The target is a cupin type-2 domain-containing protein from Sphingomonadales.

Target sequence: MTPELAKLIENIDSRRPLIADDQVGECHADIINNHREIYRNRNEKLGIDFSVDVLDFPAVQAFDARVVRIAPGCNNELHKHAHESLFIVMRGEAEVRIGNATIGLKPGEVAFVPRWVFHQSRNVSETEDLTILALTDFGLTSAVLGDYDKRTRLAANGADAMATGA

Starting nanobody, numbered sequentially rather than by an antibody scheme: QLQLVESGGGLVQAGGSLRLSCTASGRTWTMGWFRQGPGKEREFVARIFVSSGSTYYADSVKGRFTISRDNAKNTLYLQMNSLKSEDTAVYYCAAESLDISEDLEEYLSWGKGTRVTVSS

All structures and binding outcomes here are computed predictions, with no experimental measurements behind them.

Does R47L do anything to binding at all? In the starting design, binder R47 hydrogen-bonds to the backbone of target G73. Yes, the swap weakens predicted binding, and the start remains the working design. No reliable pose emerges, but leucine's side chain cannot form that hydrogen bond, which may explain the loss.

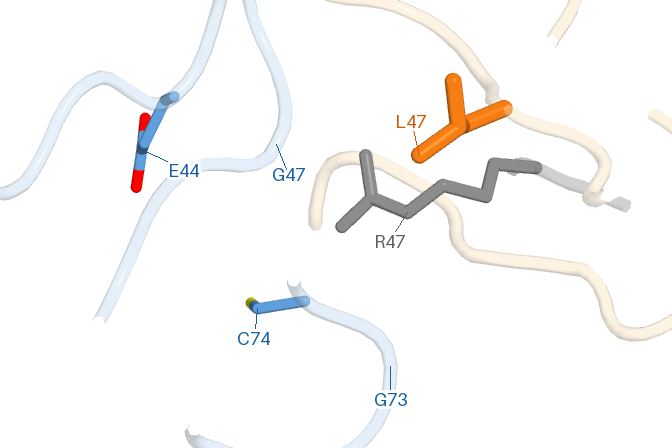
R47L with target E44, G47, G73 and C74, showing the old side chain in gray, the new one in orange and target residues in blue. Only one of the repeated predictions is pictured each time, with dashes for its possible hydrogen bonds; the text counts only contacts that most of the models share.

How would you describe the impact of F49Y? The binder's F49 ring rests against target G73, R122 and V124. The predicted impact is negative, so F49 stays. The variant cannot be placed with confidence, though one possibility is that this patch has no room or partner for tyrosine's added hydroxyl.

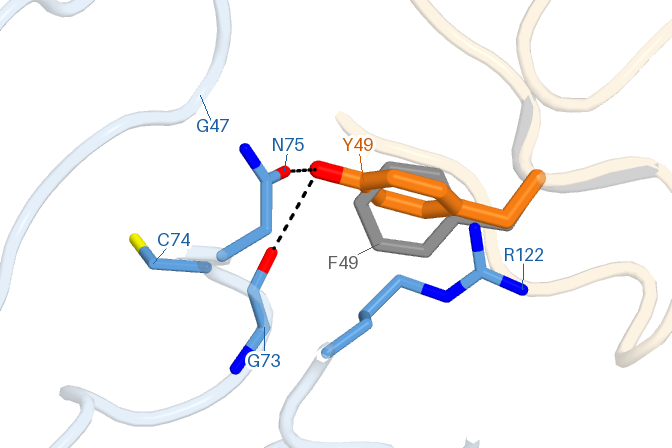
F49Y with target G73, C74, N75 and R122, the old binder laid onto the new pose.

What does S52R do to affinity for the target? Binder S52 hydrogen-bonds to target E95 through both backbone and side chain. The swap lowers predicted affinity and is dropped. Arginine looks like a natural partner for glutamate, yet it yields no dependable pose, perhaps because it is too long for a spot that serine fits.

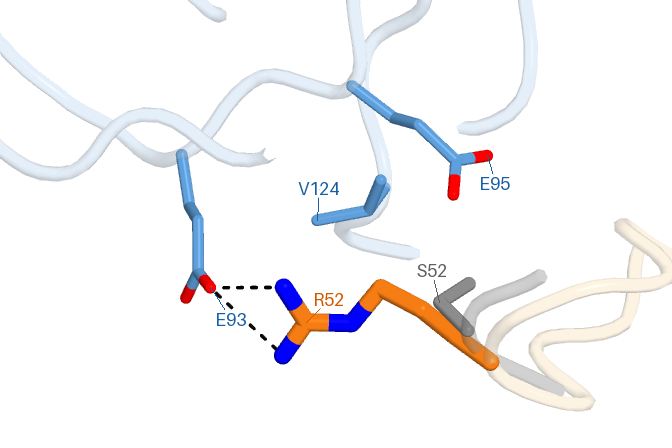
S52R with target E93, E95 and V124.

Does Y107W make any difference to binding? Binder Y107 lies against target L46 and L78. Yes, it strengthens predicted binding, and this variant becomes the working design. W107 touches target L78 and F118, while binder L104 loses its contact with F118. Elsewhere, binder S51 gains a hydrogen bond to target E95, binder S52 meets target V124, and binder E96 forms a salt bridge with target R97. The larger ring may suit the hydrophobic patch, or the benefit may come from these wider adjustments.

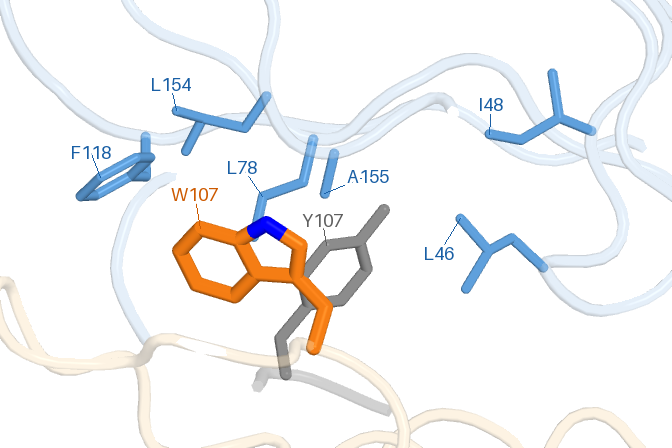
Y107W with target L46, I48, L78 and F118.

What is the impact of R47I? Binder R47 still donates its hydrogen bond to the backbone of target G73. The predicted impact is strongly negative, and arginine stays. The binding pose is uncertain. Isoleucine and leucine both fare worse here, suggesting that a hydrophobic side chain cannot replace arginine's reach and polar tip.

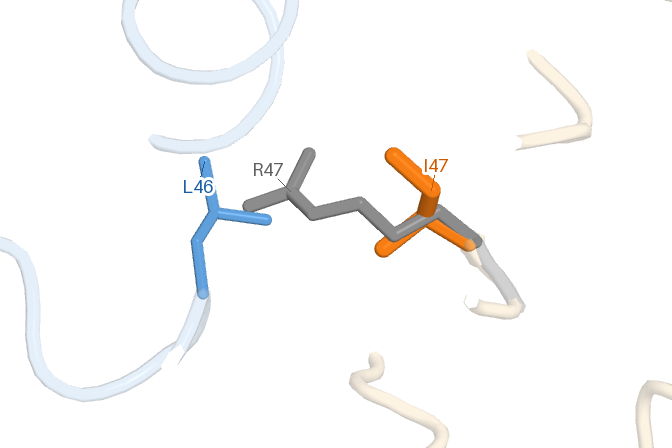
R47I with target L46, the old binder laid onto the new pose.

What do S101T, E106N and W107Y together do to affinity? Binder S101 and E106 have no steady target contact, while W107 touches target L78 and F118. They raise predicted affinity, and all three enter the working design. T101 grazes target F118, N106 has no lasting contact, and the restored Y107 meets target L78. Binder L104 regains target F118, and binder W29 loses its contact with target E95. Only S101T and E106N now differ from the start, so the pair appears helpful, but neither is tested alone and their sparse contacts do not explain the gain.

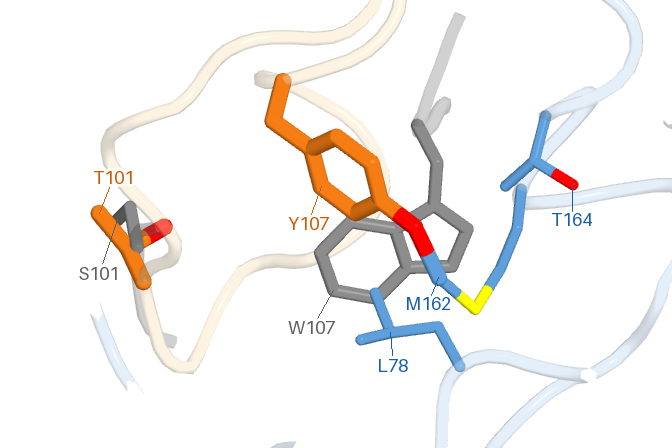
W107Y and S101T with target L78, M162 and T164, the old binder laid onto the new pose.

Does S54T change binding at all? Binder S54 touches target V124 and hydrogen-bonds to its backbone. Yes, modelled binding strengthens, and T54 is carried forward. It keeps both interactions and also reaches target E126. Binder F49 trades target V124 for C74, binder I100 gains target G99, and binder Y56 loses target P72. Threonine probably helps by preserving the hydroxyl while adding a methyl group against this target loop.

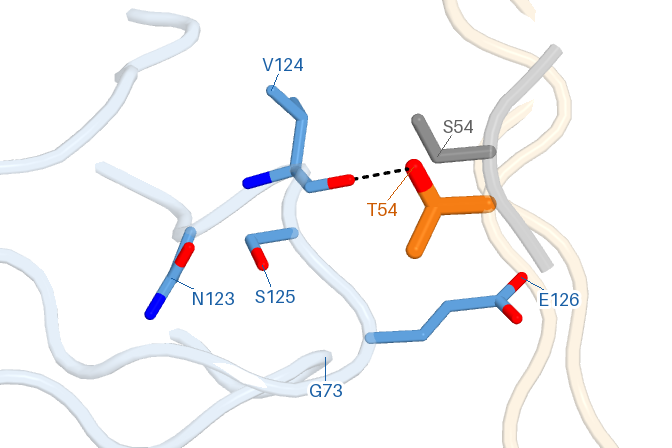
S54T with target N123, V124, S125 and E126.

How would you describe the combined impact of T54S, L104Y and L108Y? Binder T54 holds target V124 and E126, L104 lies against target L78 and F118, and L108 against target K45 and L46. The prediction is strongly negative, so none is kept. S54 only brushes target V124, Y104 retains just target F118, and Y108 touches target L46 while hydrogen-bonding to the K45 backbone. Binder Y107 also loses target L46. Undoing the helpful threonine probably contributes, but the effects of the tyrosines cannot be separated from it.

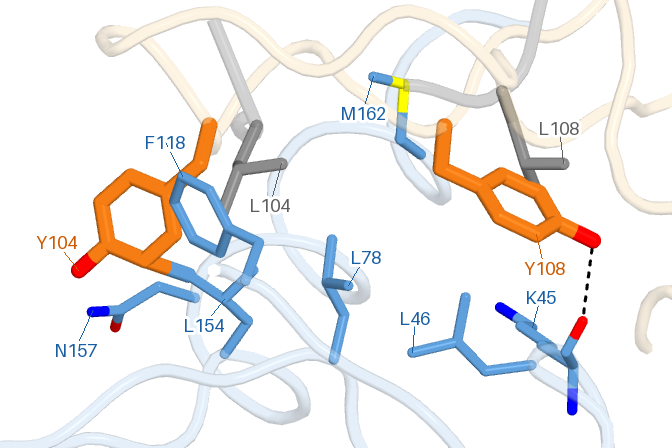
L104Y and L108Y with target K45, L46, L78 and F118.

What happens to affinity with F49L, L104N and L108Y? Binder F49 contacts target G73, C74 and R122, while the two binder leucines cover target L78, F118, K45 and L46. Predicted affinity falls sharply, and the working design stands. There is no trustworthy pose to inspect. Removing an aromatic ring and putting a polar amide at a hydrophobic patch could both be costly, though no single swap can be blamed.

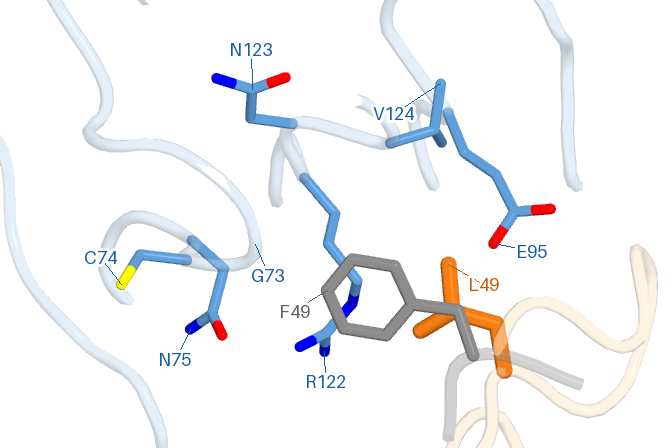
F49L with target G73, C74, R122 and V124.

Do W29F, F49N and E102V do anything to binding? Binder W29 lies across target E95, V96, R97, T102 and R122, hydrogen-bonding to Q120 and, through its own backbone, to R122. Binder F49 touches target G73, C74 and R122, and binder E102 touches target F118 and forms a salt bridge with K80. Yes, they greatly weaken predicted binding and are discarded. The pose is unresolved, but losing the indole, the phenyl ring and the negative charge together plausibly removes too much support.

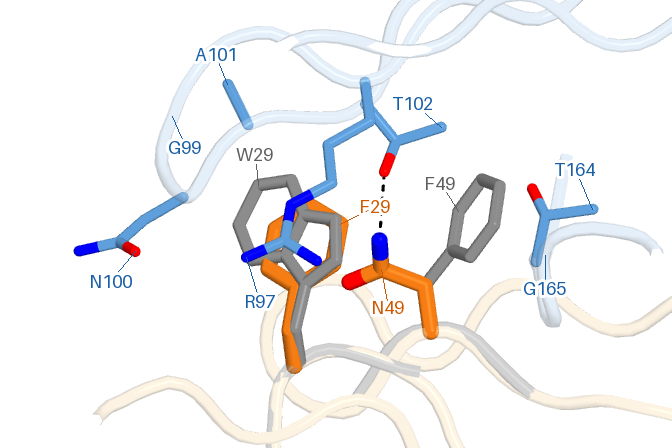
W29F and F49N with target R97, G99, N100 and T102, the old binder laid onto the new pose.

What impact do R47F, G53F and Y107R have? Binder R47 bonds to the target's G73 backbone, G53 grazes target E126, and Y107 now rests on target L46. The computed impact is heavily negative, and none is adopted. No convincing pose is found. Losing R47 probably hurts, as it does in both single swaps, while added bulk at binder position 53 and charge at 107 may add to the cost.

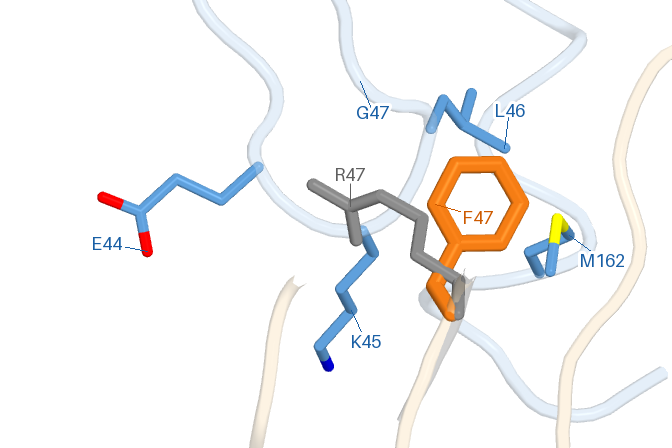
R47F with target E44, K45, L46 and G47, the old binder laid onto the new pose.

What do W29Q, L98Y and Y107V do to affinity? Binder W29 spans the target strands around R97 and R122, L98 lightly contacts target R97, N100 and T102, and Y107 meets target L46. They lower predicted affinity steeply and are left behind. The new contacts cannot be established. Both variants that replace W29 fare badly, consistent with an anchoring role for its broad ring, although each carries other swaps.

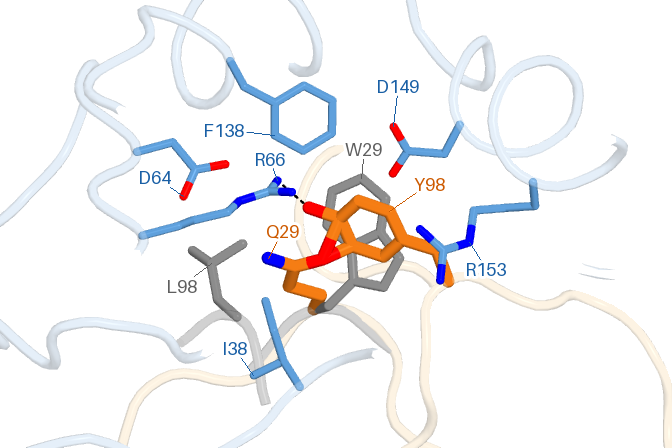
W29Q and L98Y with target D64, R66, F138 and R153, the old binder laid onto the new pose.

Does L104I affect binding at all? Binder L104 sits against target L78 and F118. Yes, predicted binding becomes far weaker, so leucine stays. Without a reliable pose, the reason is tentative. Isoleucine has the same size and similar hydrophobicity but branches closer to the backbone, so shape or backbone preference probably matters here.

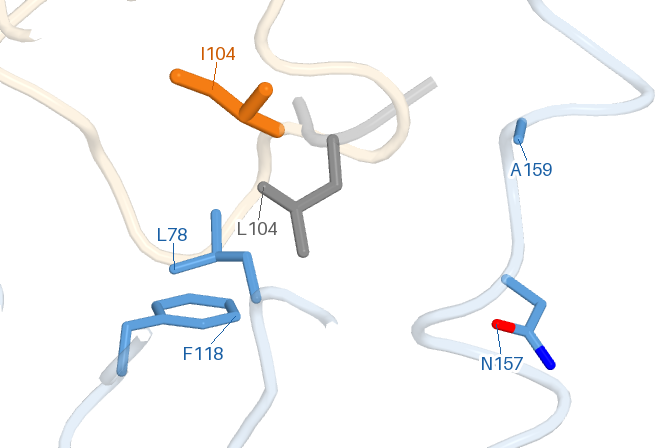
L104I with target L78, F118, N157 and A159.

How would you describe the impact of S52D? In the working design, binder S52 rests against target V124. The predicted impact is strongly negative, and serine is retained. D52 forms a salt bridge with target R122, which also gains a hydrogen bond from binder S51, while the binder's L98 backbone bonds to target R97. However, binder W29 and T30 lose their hydrogen bonds to target R122, and binder F49 loses target C74. The new charge seems to draw that arginine away from more valuable partners.

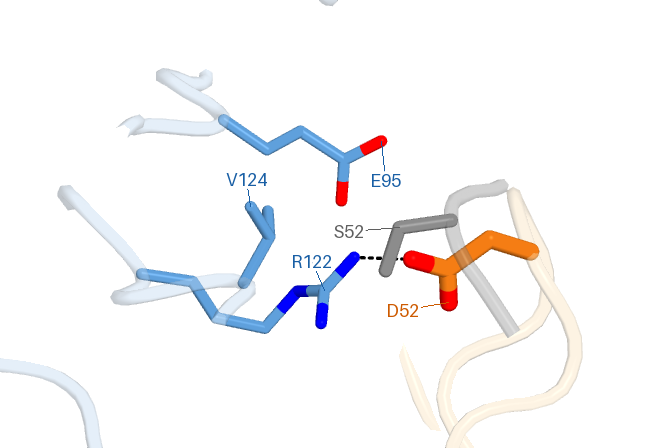
S52D with target E95, R122 and V124.

What does V50I do to affinity for the target? Binder V50 makes only glancing contact with target R122. The swap leaves predicted affinity about unchanged, and the working design keeps valine. I50 touches the same residue just as lightly, so the extra carbon probably finds little to engage.

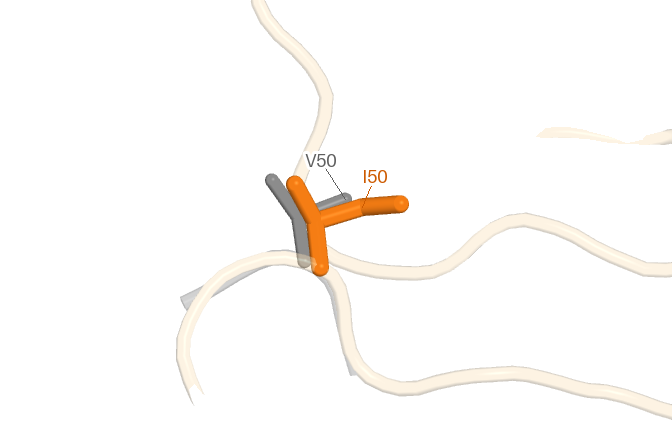
V50I, with no target residue close enough to be drawn.

Which design comes out best overall? It is the working design carrying S54T, S101T and E106N. It is predicted to bind far better than the start, with moderate confidence in its modelled interface.

Final sequence: QLQLVESGGGLVQAGGSLRLSCTASGRTWTMGWFRQGPGKEREFVARIFVSSGTTYYADSVKGRFTISRDNAKNTLYLQMNSLKSEDTAVYYCAAESLDITEDLENYLSWGKGTRVTVSS

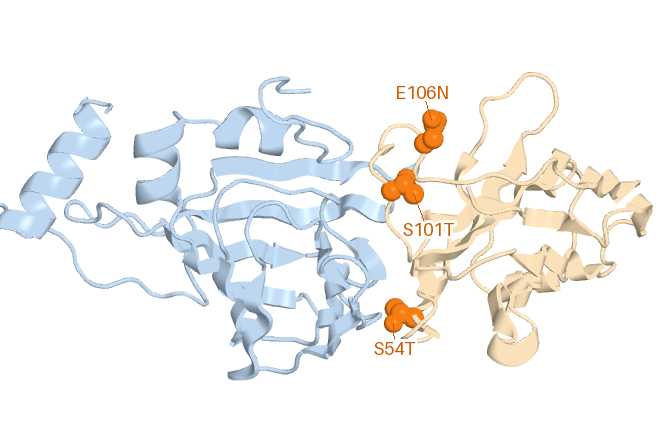
The whole final complex, with the target in pale blue, the binder in pale orange and the side chains changed by S54T, S101T and E106N as orange spheres.

What does this target want from a binder? The predictions favor a broad aromatic residue, binder W29, across the target strands bearing E95, R97 and R122, with W29 and T30 both hydrogen-bonding to target R122. At the target's G73 and C74, they favor the long hydrogen-bond donor of binder R47 and the plain phenyl ring of F49. Along target V124 to E126, small hydroxyl-bearing binder residues do well, particularly S52 and T54.

Binder I100, L104, Y107 and L108 cover the hydrophobic surface of target L46, L78 and F118, with leucine preferred at 104 and either tyrosine or tryptophan workable at 107. Binder E96 and E102 supply modelled salt bridges to target R97 and K80, though neither is tested alone. Binder T101 and N106 are favored as a pair despite little contact.

The predictions argue against hydrophobic replacements for binder R47, an added hydroxyl at 49, either charge at 52 and isoleucine at 104. They also suggest weighing any new salt bridge against the hydrogen bonds it displaces.